Recognition of a dehydratase surface by a nanobody

An exposed β-sheet is an awkward surface to grip. Its charged and polar side chains are already well served by water, and a binder must replace that water with partners of the right shape and charge. Here the sheet and its adjoining loops belonged to a Lentzea 3-hydroxyacyl-[acyl-carrier-protein] dehydratase, and the binder was a nanobody. All structures and binding effects are model predictions, which experiments might contradict.

Target sequence: MTGPVRVRPRLTRPPSEVDGVWTAEAEFEISPLEPVFAGHYPDLPIFPGVCLVECVHLAVRQVVPDSPATLGVVDSIRFHAPVFPHDVITVSLRWDGRGCAAQVDTVRGTAAVVRLGIGERSTA

Starting nanobody: QVQLQESGGGLVQSGGSLRLSCAASRNIDSINYMGWYRQAPGNQRELVASITSGGSIYYVDSVKGRFTISRDIAENTVYLQMNSLNPEDTAVYYCKGSRLGYSGAYDYWGKGTQVTVSS

The predicted pose of the binder on its target:
């Protein structure tokens, strides 16, 4: 069950551009108090993949200056490792006029890789 | 393509120190995650220390307070300073980097450097 994430990005590398390719980086501190953890306290709860994708969207909205709403389509997601309460995730972004790639890292390595494409985000 | 080259391994007596280096073939400021892993005979490879591009640092409990990971952007090198070594630290040490490219993330491993701690 996914709910809205409460965590907000802290920009750690502002947008910069080399040869038409932009990069930026933001961090999120995953609080054990996030709503997704409520009412379910196993010894090792996992921050759901859909919440990681929401973090990517939040980071994109903060740093993509030209068309934040147009990078709303999730073209692909790969999950490599779990994210836990108290983790700091680093969301690295690389984008141009065709889309955005995102890498989500914890100190244990890459947790997810997300590709965002052009289009409006679907709302539920 | 990123190439990683480890150096600084060797034989050292218990209580001694070594500094491992991992030189990267491109600017490490563009590598999103760097980690030191080790593998002793008969064991799985384990994460020892890591640093993200945002500066978050991790140490496994068994090395905390004895090992220090650092990076030197001008030298394109990540270091692992290993102090107060004991025989349980004996392993092959590997450097790993992960970089976000156009089509996704790419992982890179060095070929490893042997650390042997004698009693």
């Amino acid at each position: 069950m996914t709910g809205p994430v409460r965590v907000r990005p802290r920009l750690t590398r502002p947008p910069s551009e080399v040869d038409g390719v932009w990069t930026a980086e933001a961090e999120f501190e995953i609080s054990p108090l996030e709503p997704v953890f409520a009412g379910h306290y196993p010894d090792l709860p996992i921050f759901p993949g859909v919440c990681l994708v929401e973090c990517v969207h939040l980071a994109v909205r903060q740093v993509v200056p030209d068309s934040p709403a147009t990078l709303g389509v999730v073209d692909s997601i790969r999950f490599h490792a779990p994210v836990f309460p108290h983790d700091v995730i680093t969301v690295s972004l690389r984008w141009d006029g065709r889309g955005c790639a995102a890498q989500v890292d914890t100190v244990r390595g890459t947790a997810a890789v997300v590709r965002l494409g052009i289009g409006e985000r679907s709302t539920a | 393509q990123v190439q990683l080259q480890e150096s600084g391994g060797g034989l050292v007596q218990s209580g001694g120190s070594l500094r491992l280096s991992c030189a990267a073939s491109r600017n490490i400021d563009s590598i999103n995650y760097m980690g030191w892993y080790r593998q002793a005979p008969g064991n799985q490879r384990e994460l020892v220390a890591s640093i993200t591009s945002g500066g978050s640092i991790y140490y496994v409990d068994s090395v905390k307070g004895r090992f220090t990971i650092s990076r030197d952007i001008a030298e394109n090198t990540v270091y692992l300073q290993m102090n107060s070594l004991n025989p349980e630290d004996t392993a092959v040490y590997y450097c790993k980097g992960s970089r976000l490219g156009y089509s996704g993330a790419y992982d890179y491993w060095g070929k490893g450097t042997q650390v042997t701690v004698s009693s």

Numbering runs sequentially along each chain, without an antibody scheme. Every mutation was in the nanobody, and each mutant was built on and compared with the best design so far, the incumbent.

The first mutant was D29→N/L100→F. In CDR1, D29 formed a salt bridge with target R13, while L100 in CDR3 lay across target S92–R94 and A101–Q103. Modelled with the target, the mutant seemed a weaker binder. Its placement was uncertain, but lost charge or an ill-fitting ring could have been responsible.

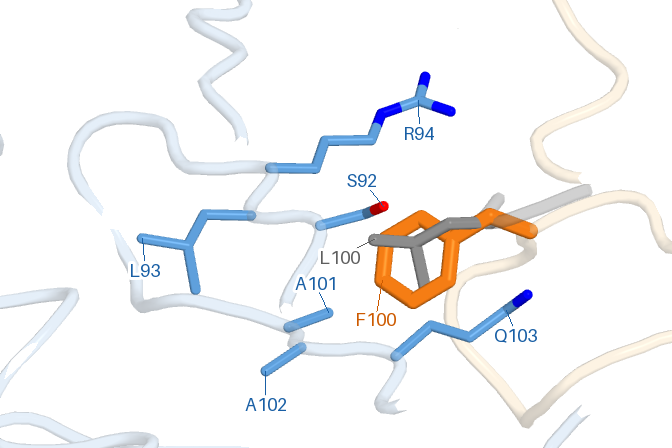
L100→F beside target S92–R94 and A101–Q103, with old side chains gray, new ones orange and target residues blue. Dashes in these pictures mark polar contacts in a single prediction; the text goes by what most predictions agree on, which may be fewer bonds.

N32→D/S53→H altered two hydrogen bonds, from N32 in CDR1 to target S92 and from S53 in CDR2 to target E25. The predicted effect on binding was detrimental. No reliable pose emerged; histidine may have been too bulky, or aspartate unwelcome near the target's acids.

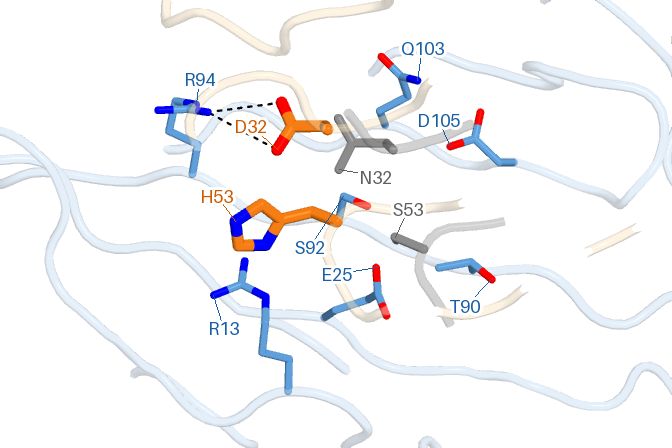
N32→D/S53→H near target E25, S92 and Q103.

In N32→Y/Y102→G/G104→S/A105→Y, N32 changed along with three CDR3 residues. Y102 had bonded to target R98 and R115, G104 had grazed target V113, and A105 had rested on target Q103. The nanobody was predicted to hold more loosely afterward. With four mutations and no dependable pose, the cause remained open.

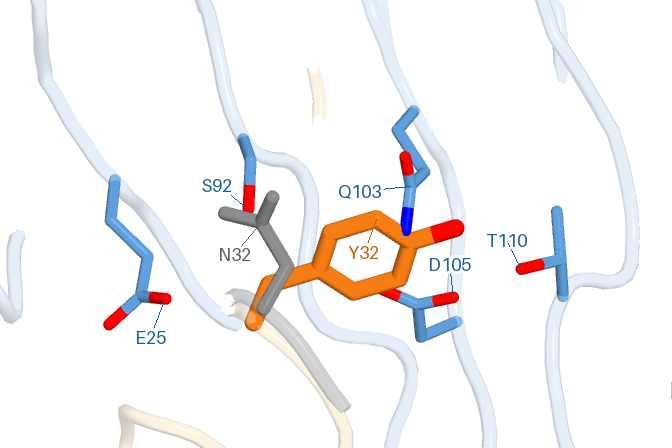
N32→Y overlaid on the earlier pose, near target S92 and Q103.

G54→S/Y102→E changed a CDR2 glycine that skimmed target E25, E27 and T90, and the tyrosine lying against target R98. In silico, affinity improved, and this mutant became the incumbent. S54 hydrogen-bonded to target E27 and T90. E102 lay against target R94 and kept its backbone bond to target R115, though it approached the like charge of target D96. The new hydroxyl plausibly helped, but its share was not isolated. Binder D29 lost its salt bridge.

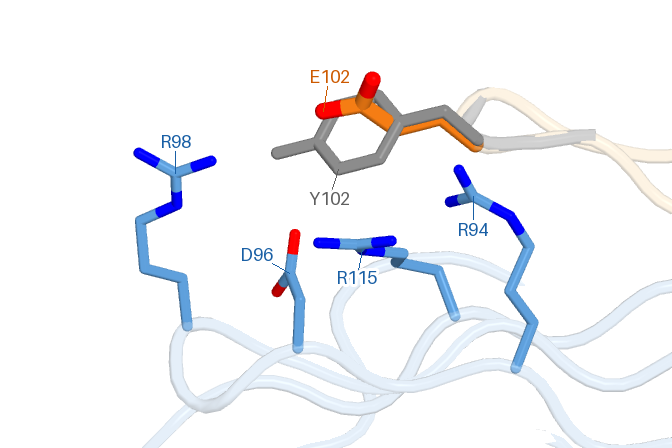
Y102→E among target R94, D96, R98 and R115.

T52→N/S54→L replaced a CDR2 threonine touching target V107 and the serine bonded to target E27 and T90. By the model's reckoning, this was a far weaker binder, with no settled position. Leucine could not supply the serine's hydrogen bonds, and asparagine probably suited a valine neighbor poorly.

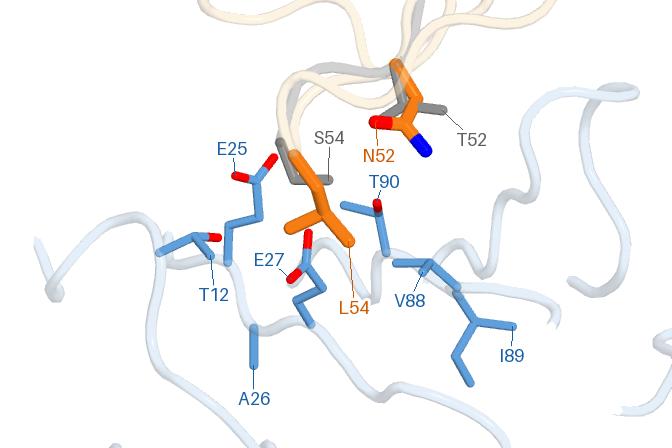
T52→N/S54→L overlaid on the earlier pose, near target E25, E27 and T90.

N32→Y/G101→E changed the asparagine contacting target S92 and Q103, and a CDR3 glycine brushing target R94 and A101. The modelled mutant appeared much weaker and could not be placed reliably. A second acid beside binder E102 may have been unfavorable, though contacts could not confirm this.

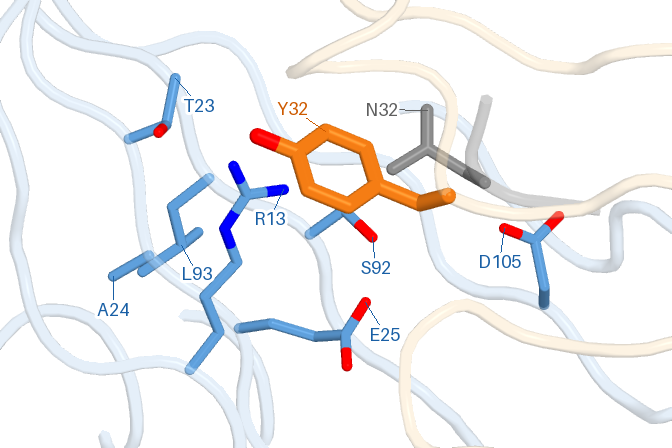
N32→Y near target R13, T23, E25 and S92.

Y33→H/E102→Q involved a CDR1 tyrosine that covered target V107–G109 and hydrogen-bonded to the V107 backbone, plus the glutamate beside target R94. The computed effect was strongly detrimental, and the pose was uncertain. The shorter histidine may have failed to reach the backbone, while glutamine gave up a charge near target arginines.

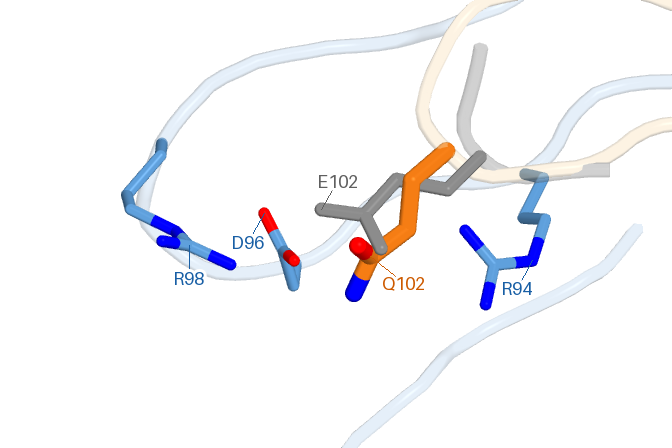
E102→Q near target R94, D96 and R98.

S53→N/Y58→F altered two CDR2 contacts, serine with target E25 and tyrosine with target V107. The predicted hold became far looser. No trustworthy pose explained why such modest changes cost so much, although position 53 may have had little room to spare.

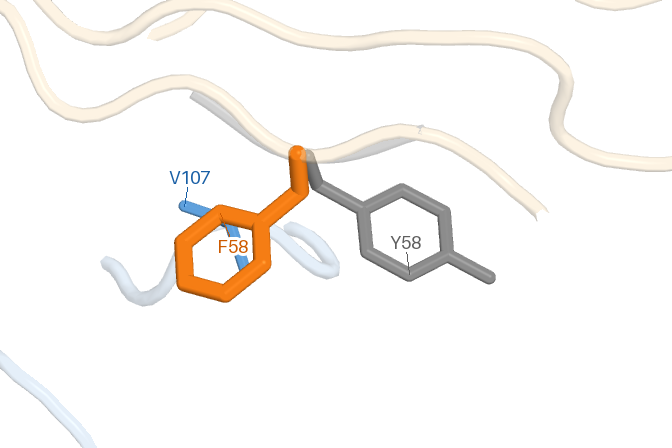
Y58→F overlaid on the earlier pose, beside target V107.

T52→Y/S54→N again changed the threonine against target V107 and the serine bridging target E27 and T90. In silico, affinity declined sharply, and no clear binding mode remained. Both replacements were larger, so crowding of CDR2 was a reasonable suspicion.

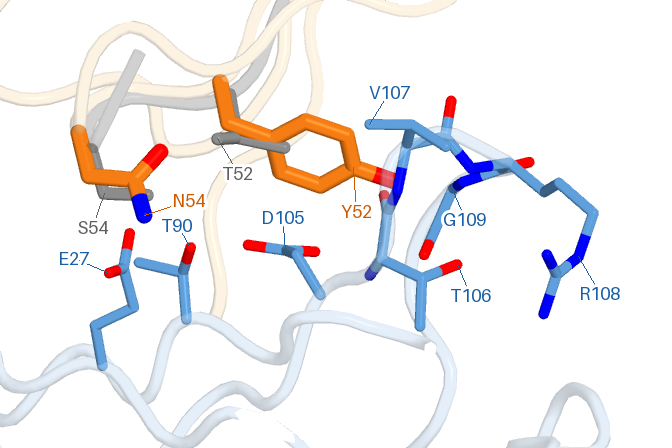
T52→Y/S54→N overlaid on the earlier pose, near target E27, T90 and V107.

Y33→F/E102→D removed the hydroxyl bonded to the target V107 backbone and shortened the acid beside target R94. The model judged this a weaker binder. F33 lost the hold on target V107–G109 and merely grazed target D105, and binder S54 eased away from target T90. D102 gained a salt bridge to target R94, and D29 recovered its own with target R13. Two salt bridges apparently failed to compensate, suggesting that the tyrosine hydroxyl had anchored its ring.

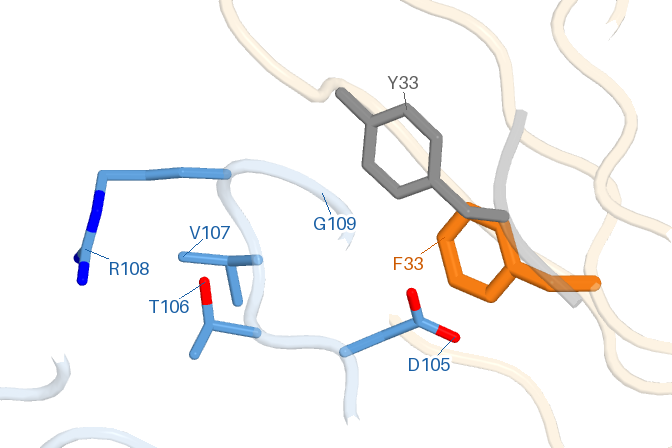
Y33→F beside target D105–G109.

N32→E/S54→A/I57→F/S98→K replaced three hydrogen-bonding residues: N32 (to target S92), S54 (to target E27 and T90) and CDR3 S98 (to target Q103 and T110). I57 in CDR2 had only brushed target V107. In the modelled complex, the mutant seemed far weaker and lacked a convincing pose. Disturbing several polar contacts together may have been too costly.

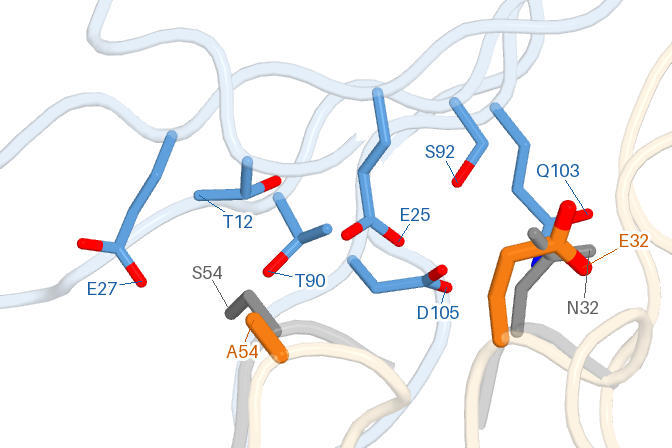
N32→E/S54→A overlaid on the earlier pose, near target E27, T90 and S92.

S50→W/S54→G changed two CDR2 serines, one bonded to the target V107 backbone and the other to target E27 and T90. The predicted effect was severely detrimental, leaving the pose unresolved. Glycine had served at 54 in the starting design, so suspicion fell more on tryptophan crowding the V107 loop.

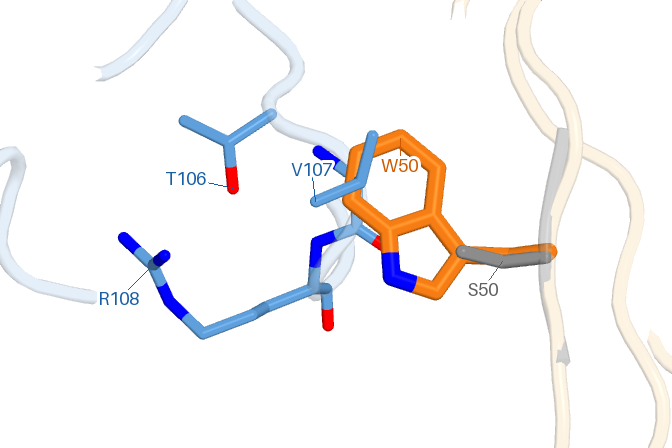
S50→W overlaid on the earlier pose, beside target T106–R108.

S56→R/S103→G changed a CDR2 serine lightly touching target E27, V88 and V107, and a CDR3 serine without lasting target contact. The nanobody was predicted to hold more tightly, and this mutant became the incumbent. R56 formed salt bridges with target E27 and E29 and lay against target V88, despite the nearby positive charge of target R10. Binder S54 shifted its packing from target T90 to E27, and binder S98 lost both hydrogen bonds. The arginine was the likelier benefit, although G103, still out of contact, could have altered the loop.

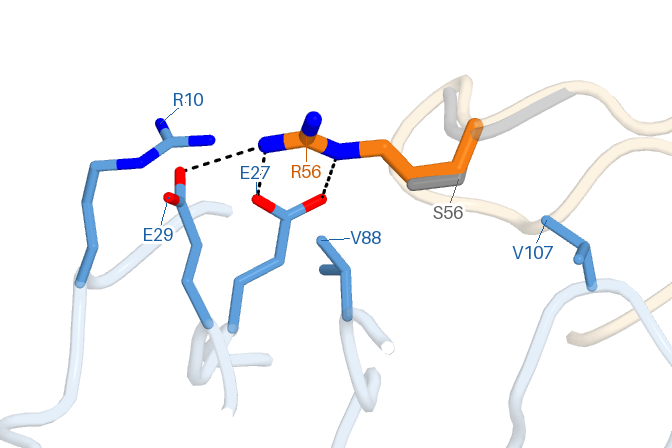
S56→R among target R10, E27, E29 and V88.

R56→K/Y58→W exchanged that doubly paired arginine and the tyrosine against target V107. Computed affinity fell steeply, and the placement became unreliable. Lysine kept the charge but may have spanned two carboxylates less well, or tryptophan may have been too large.

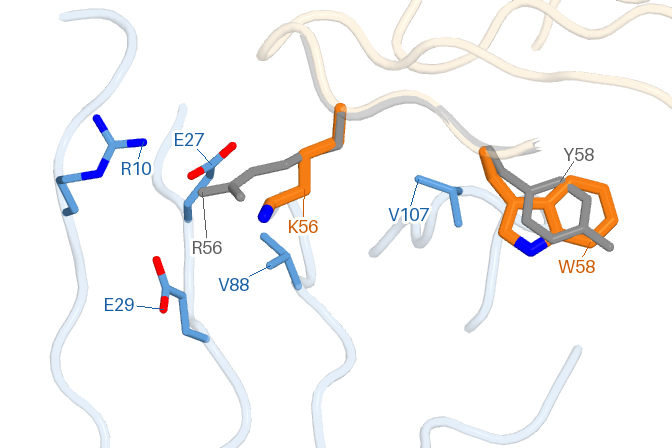
R56→K/Y58→W overlaid on the earlier pose, near target E27, E29 and V107.

Y58→V/L100→I/E102→I/A105→Q touched four contacts: Y58 with target V107, L100 with the sheet, E102 with target R94 and now R98, and A105 with target Q103 and V113. By the model's reckoning, this was a much weaker binder, without a credible pose. Reshaped packing or loss of the salt bridge to target R98 could have contributed.

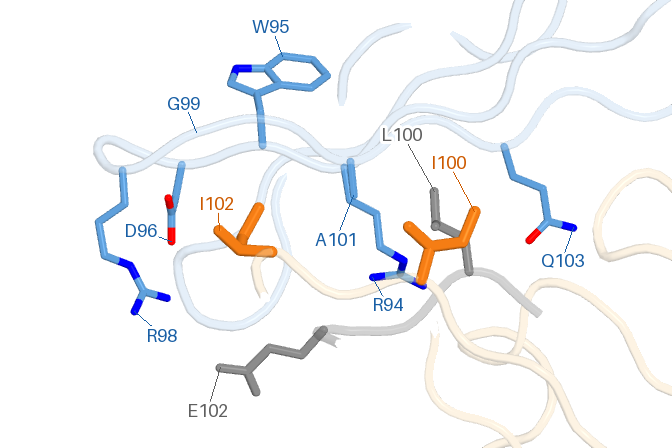
L100→I/E102→I near target R94, R98, A101 and Q103.

T52→E/S53→G/R56→F/G101→N replaced the partners of target V107, E25 and the E27/E29 pair, along with the glycine skimming target R94. The modelled mutant seemed far weaker and found no definite position. Removing a cation and adding an acid probably left CDR2 mismatched to the target's glutamates.

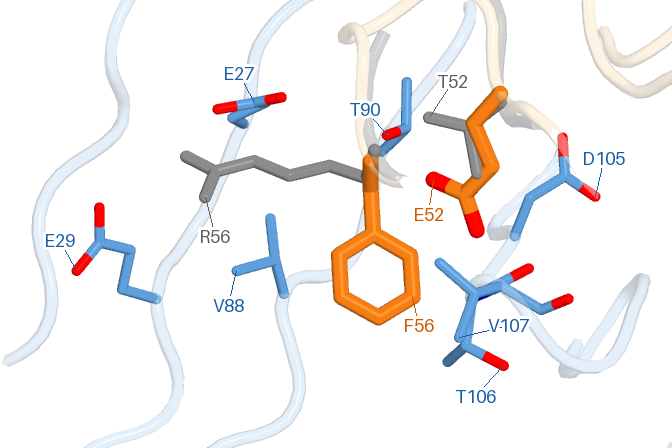
T52→E/R56→F overlaid on the earlier pose, near target E27, E29 and V107.

In N32→Y/R99→G/G101→S/A105→Y, N32 had contacted target S92 and Q103, and A105 target Q103 and V113. In CDR3, R99 and G101 had only grazed target Q103 and R94, respectively. The predicted effect was favorable, and this mutant became the incumbent. Y32 lay over target S92 and Q103, while Y105 covered target Q103, T110 and V113 and hydrogen-bonded to T110. The G99 backbone bonded to target Q103, and S101 remained peripheral. Binder L100 lost its own bond to Q103 and its contacts with target S92 and L93. Both tyrosines had appeared together in a mutant predicted to be weaker, so their value seemed to depend on context, perhaps on a loop loosened by G99.

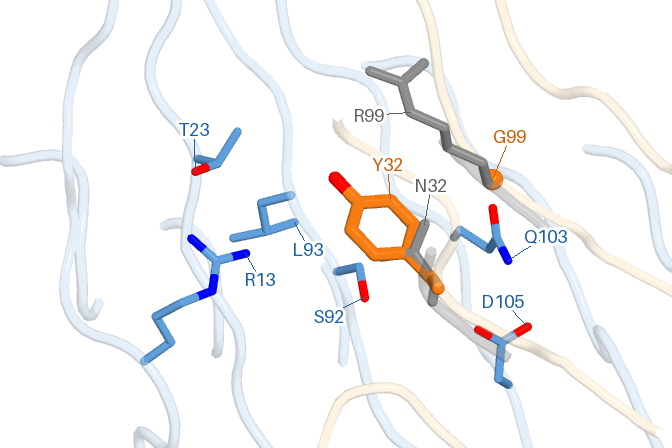
N32→Y/R99→G near target S92, L93 and Q103.

This last incumbent was the best overall, with a confidently modelled interface and predicted binding far better than at the start. It carried N32→Y/G54→S/S56→R/R99→G/G101→S/Y102→E/S103→G/A105→Y.

Final nanobody: QVQLQESGGGLVQSGGSLRLSCAASRNIDSIYYMGWYRQAPGNQRELVASITSSGRIYYVDSVKGRFTISRDIAENTVYLQMNSLNPEDTAVYYCKGSGLSEGGYYDYWGKGTQVTVSS

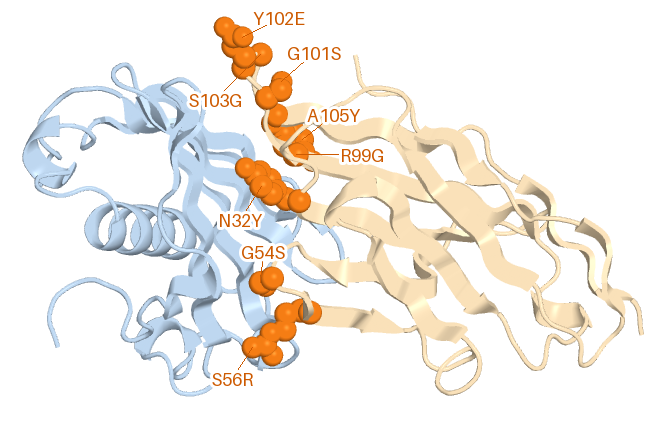
The final complex, with the target pale blue, the nanobody pale orange and side chains differing from the start as orange spheres.

The predictions favored a binder that held three patches. At the target's V107–G109 loop, they favored tyrosine at binder 33 and serine at 50 to bond to the backbone, with T52, Y58 and framework L47 supplying packing. At target E25, E27, E29 and T90, they favored small hydroxyls at binder 53 and 54 and a long arginine at 56. Around target Q103, they favored leucine at binder 100 and tyrosines at 32 and 105, in the company of glycine at 99.

The same predictions argued against removing the hydroxyl of binder Y33, enlarging binder positions 50 and 52–54, or replacing R56. Salt bridges alone were a poor guide, since neither D29 nor E102 figured among the binder's final contacts. Because every mutant combined several mutations, these preferences remained inferences about combinations.